# Side-chain choices for a minibinder against a bacterial amidohydrolase-related protein

A tryptophan in a surface loop is the most distinctive residue of this site on a bacterial amidohydrolase-related domain-containing protein. Beside it lies a helical patch rich in alanine, and another helix contributes a mix of aliphatic and charged side chains.

Target sequence: MKPLNKIITIEEHFILKSISQKVAAFNVKENGGTAPNDLVQKELMKIGPASEDMEDVGERRIKFMDESGIDMQVLSYGAGSPQNITDETLAIELCREANDELANLIKLHPTRFAGFATLPAATPSAAGEELNRTVKELGFKGAMLSGTFNGRFFDEPEFLPIFSKAQELNVPVYMHPGFISKNIAAHYYQSNSWPAVAGAMFASAGYGWHLDSGIAIVRLIASGIFDKLPDLKLISGHWGELVPFFLNRLDDQLSKTLKLDRKISDYYKSNIYITPSGLFSEAQLKYVIEELGADKIIYSGDYPYLIDKNTRQFLETAPISQEAKEKIGYQNAEKLLGL

Starting minibinder, 94 residues: GLTPRQMAYLIVMFIGMFMDESEKDDLQEFVVFLLKGAEKGDKEALEALRKLQAAKNQEEFDKVVDEYVEKHIGDDDDLTEEDQALLERLRRRR

Modelled complex:
Amino acid sequence: MKPLNKIITIEEHFILKSISQKVAAFNVKENGGTAPNDLVQKELMKIGPASEDMEDVGERRIKFMDESGIDMQVLSYGAGSPQNITDETLAIELCREANDELANLIKLHPTRFAGFATLPAATPSAAGEELNRTVKELGFKGAMLSGTFNGRFFDEPEFLPIFSKAQELNVPVYMHPGFISKNIAAHYYQSNSWPAVAGAMFASAGYGWHLDSGIAIVRLIASGIFDKLPDLKLISGHWGELVPFFLNRLDDQLSKTLKLDRKISDYYKSNIYITPSGLFSEAQLKYVIEELGADKIIYSGDYPYLIDKNTRQFLETAPISQEAKEKIGYQNAEKLLGL
Amino acid sequence: GLTPRQMAYLIVMFIGMFMDESEKDDLQEFVVFLLKGAEKGDKEALEALRKLQAAKNQEEFDKVVDEYVEKHIGDDDDLTEEDQALLERLRRRR
């Protein structure tokens, strides 16, 4: 078994405490609620991933990377991102501040970190300008868009400036899950057959937001965006957010009703990259290679929402060719992101 | 089983996803209040968390909150001023 030269991962999250607090304060003001006191906020922060793991873009994170065999993380903002702030001026300011601060942190360890931009979805033209700035001036490698904006999926025509700019810059957009609409969450995932809190998990990390993220990818294809932007590249986490299992069915049933130049699977295979997001399953890896090929897979761990010190070992011991391991581990990331 | 913190996480997430915006912060603060009690050995706080975790719908959830608040409101010797104010806000939400 030949060790890999390097491992580059592309779904690894951080937060900036000051920016996340400003986002939280805006959301409280916008929703008419009472601002939580500092003690409540501290206890809520302790319930999820440790804030230290989320906040550290230095020694603590590098220690995990060294122990896990990861040479470079491409970082994206996690929970509390300013992406969805509805006040346009504030969204621009906080996204710019978040990207500037990440850039400063990357400069301290430029061989270990790269960045995906956080973008102000409320103002798609300004989001395109921010993407341009972060790529050309800060060296960022693309952007992450999570979920929807104000209930709207990113295939809506108003968001085209973001994707047009990404193609112009030759950088990908990572299409990440986000919370689904309240009505869908209630209708699909709540039942008197299980506890309501189990339904909340069912609607989110347990299933629902992955299905919703897969829907977002299919909507983008169906919108004809890849006929307009044939060189646009997107990244889809969690082995493709369920979509790869349905490509033949989408072709047989949905493609025939659309006025697209190609079948849905043709766009998927040429314009979409897939990453495991820490779902280290040999069965899923083999299926995606068979369906899409190794050239479309880029590695990731979803740190710190998942903490897996066997990240390098999973790929090195996988029952696939050494050539596929090198593509997935680092070569595809280097090619797509210019690393 | 779930630890008290794991129960609190699921309950807080449920509140954030499904409760009215005007209630979310007070209800999440209430879950933190129960968690702190449960971690100090308050059996009634722990039982309240278990009932919230087991509730199958919003009606059952609200009943657990309302019953706890009715039983404990005005326990000046056991509650801080902030906790008493929280319980008063929760009583008024209905």

Every structure here was computed, and every binding outcome is a prediction from the modelled interface, not a measurement. In each round, a script mutated the best design so far, the incumbent.

## The binder's first two helices

Round 1 changed binder valine 32 to lysine, in helix 2, where the valine rested against target Val40 and Glu43. For this variant, we'd expect binding to be far weaker than the incumbent's. No reliable bound arrangement emerged. A nearby glutamate makes lysine tempting, but the position may need a compact, nonpolar side chain.

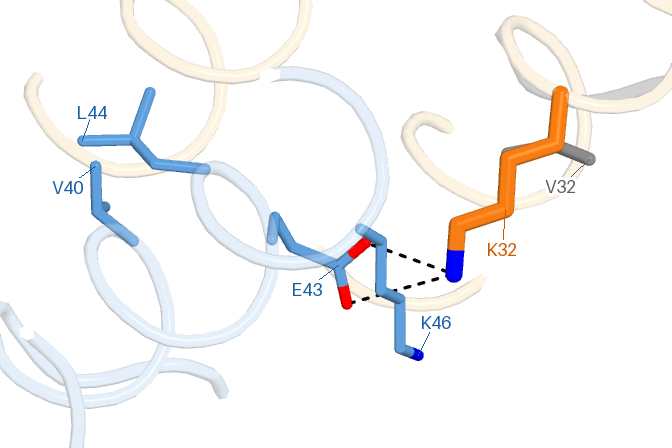
Binder valine 32 to lysine, with the old side chain in gray, the new one in orange, and target Val40, Glu43, Leu44 and Lys46 in blue. Here and below, any dashes link polar atoms that lie close in one sampled model; some don't hold up in repeat predictions, and the text doesn't count them.

Round 2 combined binder arginine 5 to aspartate, phenylalanine 14 to methionine and lysine 36 to histidine. Arg5 had formed a salt bridge with target Glu43, which Lys36 also touched, while Phe14 covered target Ala196, Val197 and Ala200. The prediction was that these mutations left binding about as it was. Met14 covered the same patch, Asp5 met target Ile47, and His36 hydrogen-bonded to Glu43, perhaps offsetting the lost salt bridge. None was kept.

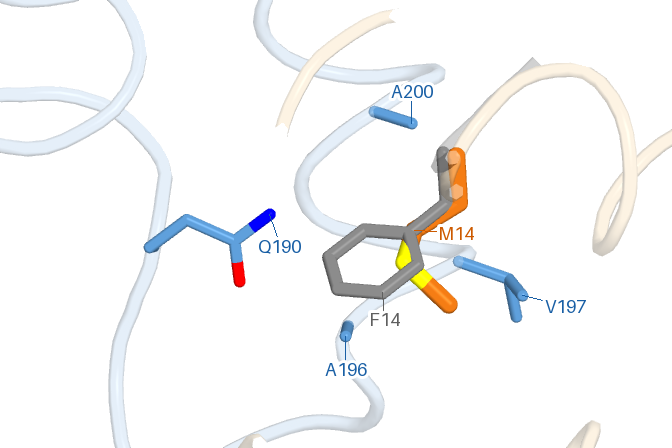
Binder phenylalanine 14 to methionine, with target Gln190, Ala196, Val197 and Ala200.

Round 3 changed binder phenylalanine 18 to valine, alanine 54 to valine and glutamate 82 to aspartate. Phe18 lay against target Ala185, Ala186, Gln190 and Ala200, its backbone hydrogen-bonded to target Lys182. Ala54 grazed target Pro195, and Glu82 had no lasting contact. With these mutations, the predicted association seemed to deteriorate. The complex could not be modelled with confidence. Valine may be too short for position 18, though that change was not isolated.

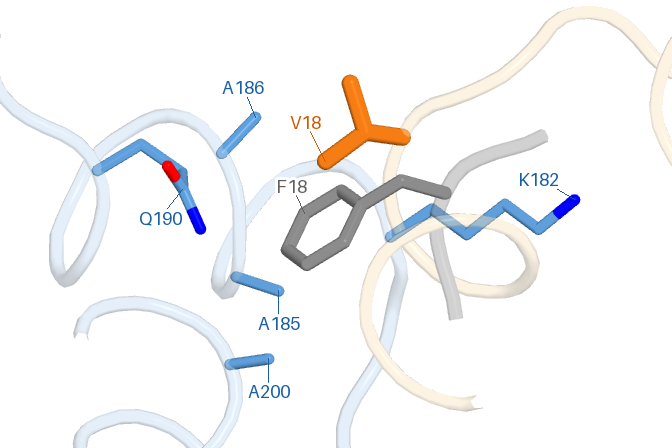
Binder phenylalanine 18 to valine, with target Lys182, Ala185, Ala186, Gln190 and Ala200.

Round 4 changed binder leucine 10 to phenylalanine, at a helix 1 position touching target Val197. In predicted binding, this put the variant on par with the incumbent, which stayed. The ring met target Met201 instead, and binder Arg5 lost its salt bridge, suggesting a reshuffle without net benefit.

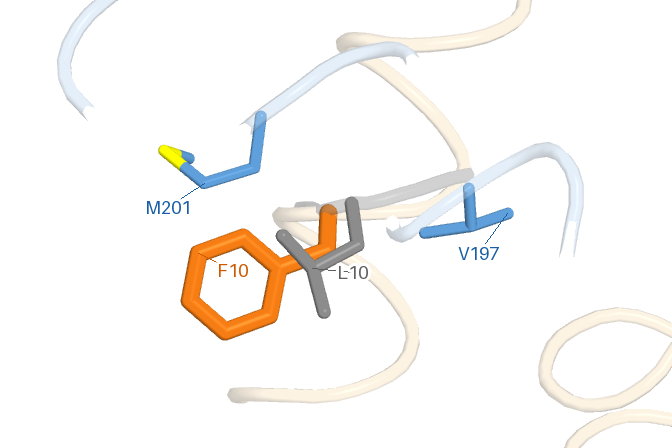
Binder leucine 10 to phenylalanine, with target Val197 and Met201.

Round 5 changed binder phenylalanine 14 to tyrosine, over target Ala196, Val197 and Ala200. We'd expect this variant to bind more strongly than the incumbent, and it took over. Tyrosine kept an aromatic ring on the same small, nonpolar residues, so the contacts did not explain the hydroxyl's benefit.

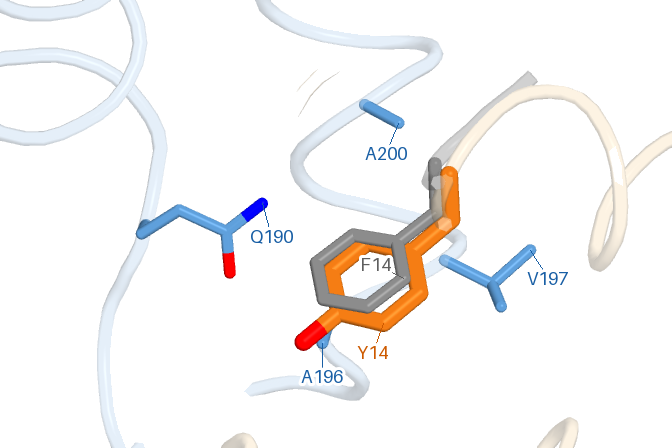
Binder phenylalanine 14 to tyrosine, with target Gln190, Ala196, Val197 and Ala200.

## The loop after helix 3 and the helical face

Round 6 paired binder leucine 10 to serine with alanine 55 to leucine. Leu10 touched target Val197, and Ala55, in the loop, shared a backbone-to-backbone hydrogen bond with target Ala196. As modelled, the pair weakened binding. The backbone bond survived, while Ser10 met target Met201. Putting a small polar residue on a greasy surface may have been costly, but either mutation could have been responsible.

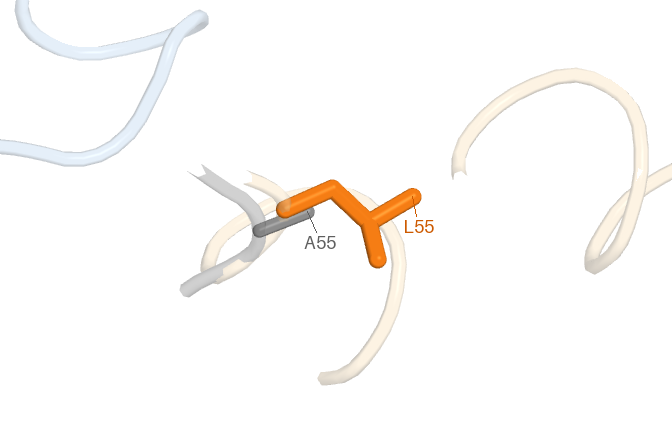
Binder alanine 55 to leucine, with no target residue close enough to be drawn.

Round 7 tried binder valine 32 to lysine in the Tyr14 background, where the valine still contacted target Val40 and Glu43. With lysine, the computed association seemed to deteriorate sharply. Lys32 stayed against Glu43 but formed no salt bridge and lost Val40. Its charge probably paid a price for leaving water and got little back.

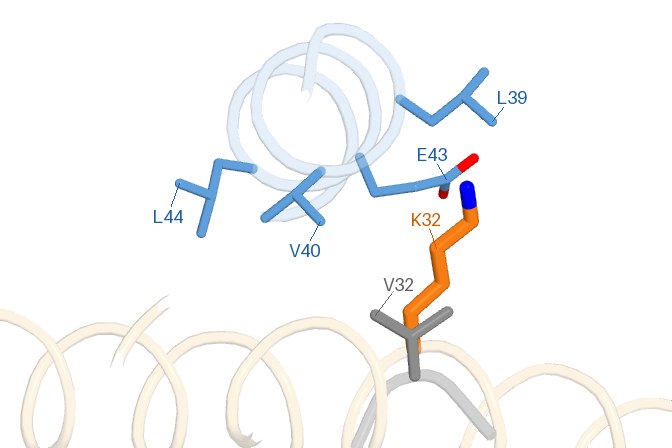
Binder valine 32 to lysine, with target Leu39, Val40, Glu43 and Leu44.

Round 8 changed binder leucine 35 to valine and asparagine 57 to arginine. Leu35 skimmed target Leu44, and Asn57 hydrogen-bonded to target Asn192. In predicted binding, the pair left the variant level with the incumbent, and it was set aside. Val35 still skimmed Leu44. Arg57 lost the hydrogen bond, but binder Lys56 gained one to the backbone of Asn192, possibly compensating.

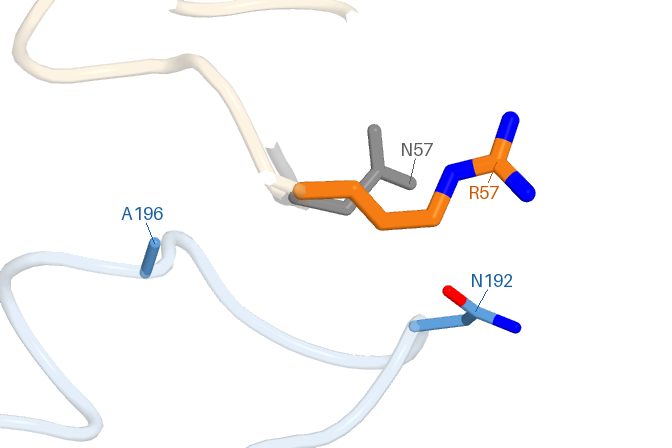
Binder asparagine 57 to arginine, with target Asn192 and Ala196.

Round 9 combined binder tyrosine 9 to phenylalanine, phenylalanine 18 to leucine and lysine 56 to tyrosine. In the incumbent, Tyr9 only brushed target Leu44, Phe18 occupied the patch around target Ala185, and Lys56 leaned on target Asn192 and Trp194. For this variant, we'd expect stronger binding than the incumbent's, and all three mutations were carried forward.

Phe9 reached target Ile47, and Leu18 retained target Ala185, Ala186 and Gln190, though not Ala200 or the bond to Lys182. Tyr56 lay along the target loop at Asn192, Ser193, Trp194 and Pro195. A broad ring plausibly suits that loop, but the credit belonged to the set.

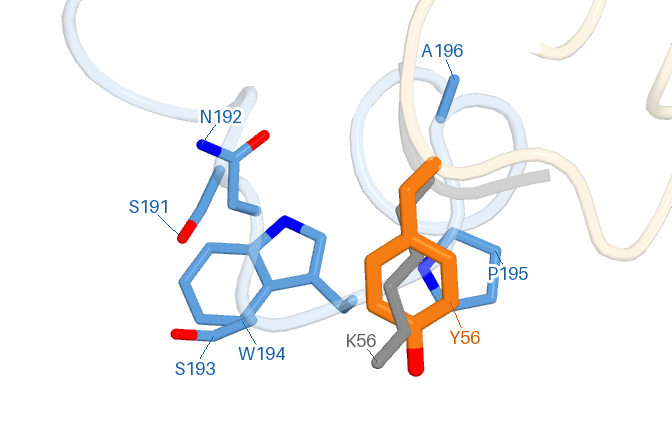
Binder lysine 56 to tyrosine, with target Ser191 through Ala196, including Trp194.

## Along helices 1, 2 and 3

Round 10 changed binder aspartate 25 to methionine, in helix 2, where the aspartate scarcely reached target Gly33, Thr34 and Ala35. The prediction was that this mutation strengthened binding, and it joined the incumbent. Met25 settled against target Val28 and Pro36. A flexible, nonpolar chain probably suited that surface better than a short carboxylate. Elsewhere, binder Phe9 gained target Gly48 and Pro49, while binder Arg5 lost its salt bridge.

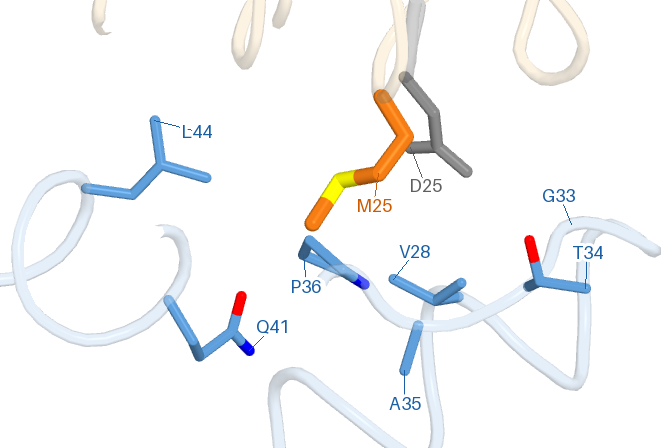
Binder aspartate 25 to methionine, with target residues including Val28, Gly33, Thr34, Ala35 and Pro36.

Round 11 changed binder isoleucine 11 to phenylalanine, at a helix 1 position in marginal contact with target Val197. With the ring in place, the modelled association seemed to worsen. Phe11 actually made fuller contact with Val197, so the contacts did not account for the decline.

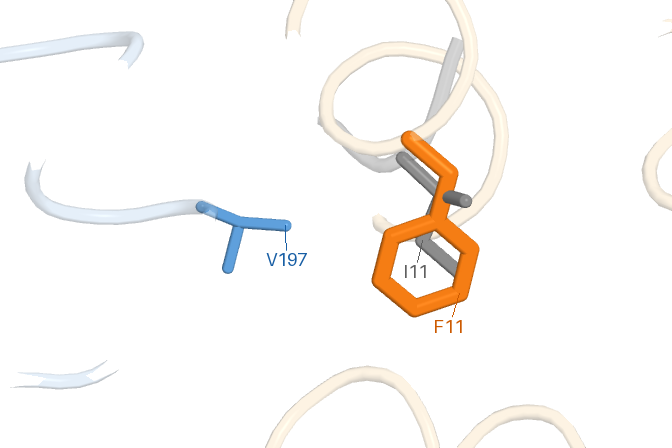
Binder isoleucine 11 to phenylalanine, with target Val197.

Round 12 changed binder methionine 13 to histidine, where helix 1 met target Phe179. In computed binding, this made the variant roughly the incumbent's equal, and methionine stayed. His13 kept Phe179, added target Ala200 and hydrogen-bonded to target Ser204. The new bond may only have repaid the cost of burying a polar ring.

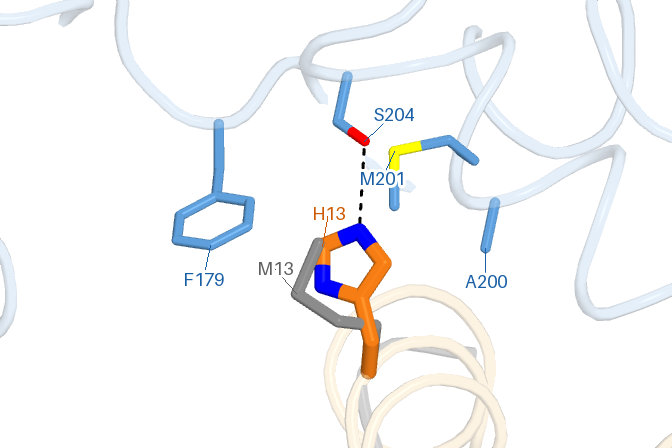
Binder methionine 13 to histidine, with target Phe179, Ala200, Met201 and Ser204.

Round 13 changed binder glutamine 53 to arginine, in helix 3, where the glutamine grazed target Pro195 and Val197. We'd expect binding on par with the incumbent's, and the mutation was not kept. Arginine remained just as peripheral, apparently finding no partner for its charge.

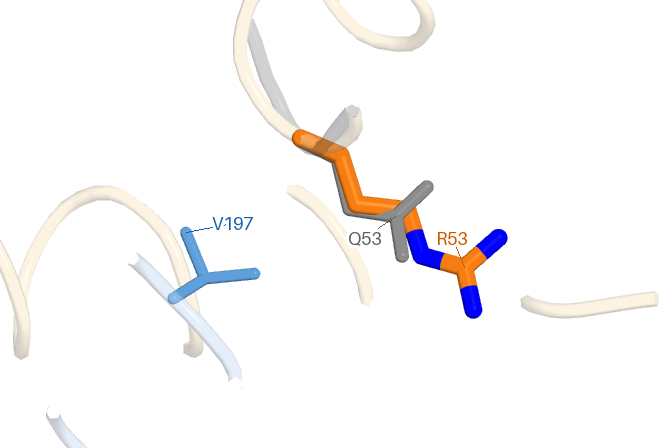
Binder glutamine 53 to arginine, with target Val197.

Round 14 paired binder glutamine 28 to methionine with glutamine 53 to asparagine. Gln28, in helix 2, lightly touched target Leu44, and Gln53 sat at the fringe of target Pro195 and Val197. As computed, the pair strengthened binding, and both were adopted. Met28 nestled against Leu44, Asn53 stayed peripheral, and binder Arg5 gained a hydrogen bond to the backbone of target Lys46. The new nonpolar contact is a plausible explanation, although Met28 was never tested alone.

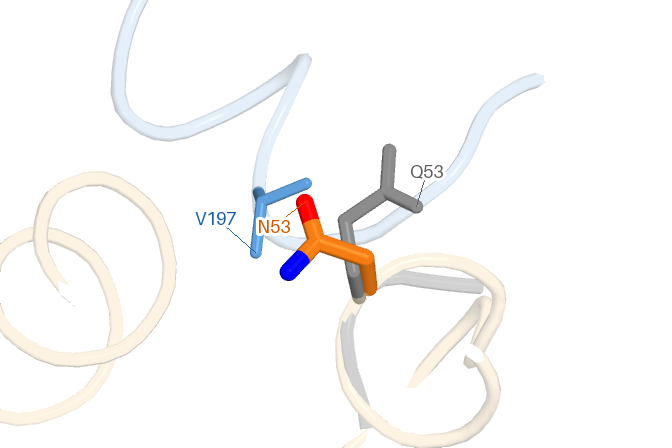
Binder glutamine 53 to asparagine, with target Val197.

## Across both sides of the site

Round 15 changed binder arginine 5 to lysine, methionine 19 to tyrosine and tyrosine 56 to methionine. Arg5 bonded to the backbone of target Lys46, Met19 brushed target Lys182, and Tyr56 lined the target's tryptophan loop. With these mutations, the predicted association seemed to hold, and the incumbent stayed. Lys5 kept the bond and added target Ile47, while Tyr19 remained marginal. Met56 covered the same loop residues, suggesting that a ring is not essential there.

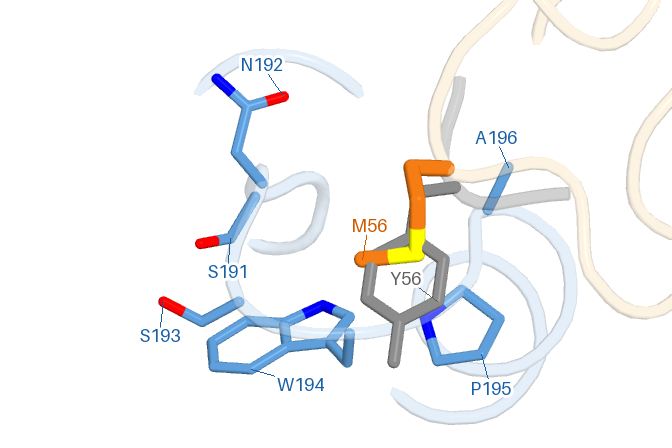
Binder tyrosine 56 to methionine, with target Ser191 through Ala196.

Round 16 combined binder tyrosine 14 to isoleucine, valine 32 to arginine and asparagine 53 to tryptophan. Tyr14 rested on target Ala196 and Val197, Val32 met target Glu43 and Leu44, and Asn53 skimmed target Pro195 and Val197. In predicted binding, the set made the variant far inferior to the incumbent. It had no dependable placement on the target. A long cation at position 32 echoed the lysine results, but the other mutations may also have contributed.

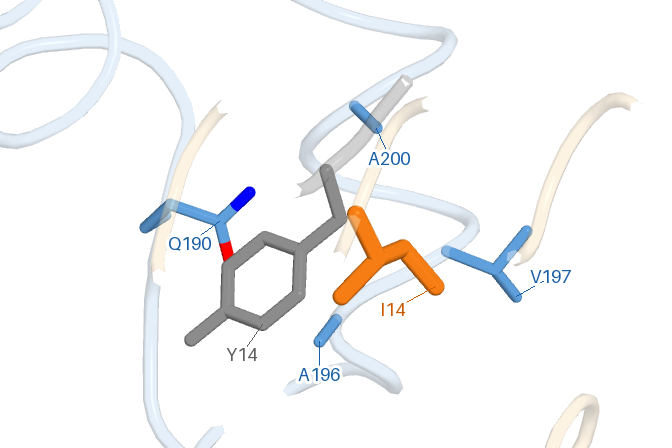
Binder tyrosine 14 to isoleucine, with target Gln190, Ala196, Val197 and Ala200.

## The interface as a whole

The best design overall came from round 14 and was predicted to bind far better than the start, with a confidently modelled interface. It differed by carrying Phe9, Tyr14, Leu18, Met25, Met28, Asn53 and Tyr56.

Final sequence: GLTPRQMAFLIVMYIGMLMDESEKMDLMEFVVFLLKGAEKGDKEALEALRKLNAAYNQEEFDKVVDEYVEKHIGDDDDLTEEDQALLERLRRRR

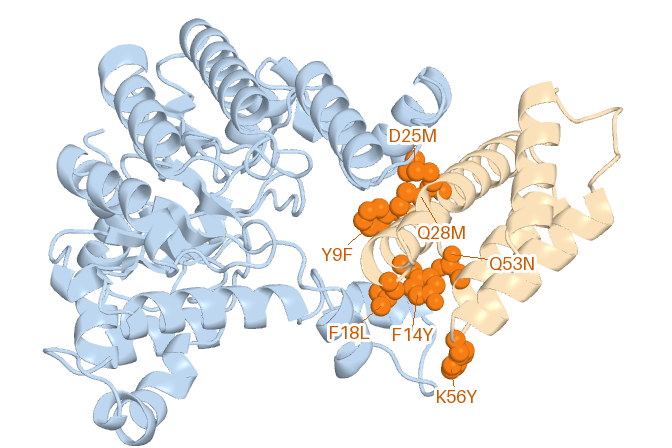
The final complex, with the target in pale blue, the binder in pale orange, and side chains that differ from the start as orange spheres.

The predictions favored a largely nonpolar binder face. On helix 1, that meant tyrosine at 14 over target Ala196 and Val197, alongside phenylalanine at 9 against target Ile47 to Pro49, methionine at 17 by target Phe179, and leucine at 18 on target Ala185 and Ala186. On helix 2, they favored methionine at 25 for target Val28 and Pro36, probably methionine at 28 for target Leu44, and compact valine at 32. In the binder's loop, the preferred arrangement was a backbone hydrogen bond from position 55 to target Ala196, with tyrosine or perhaps methionine at 56 beside target Trp194.

The clearest thing to avoid, by these predictions, was a long, positively charged side chain at binder position 32. Phenylalanine at 11 was also disfavored, as were, less certainly, valine at 18 and the pairing of serine at 10 with leucine at 55.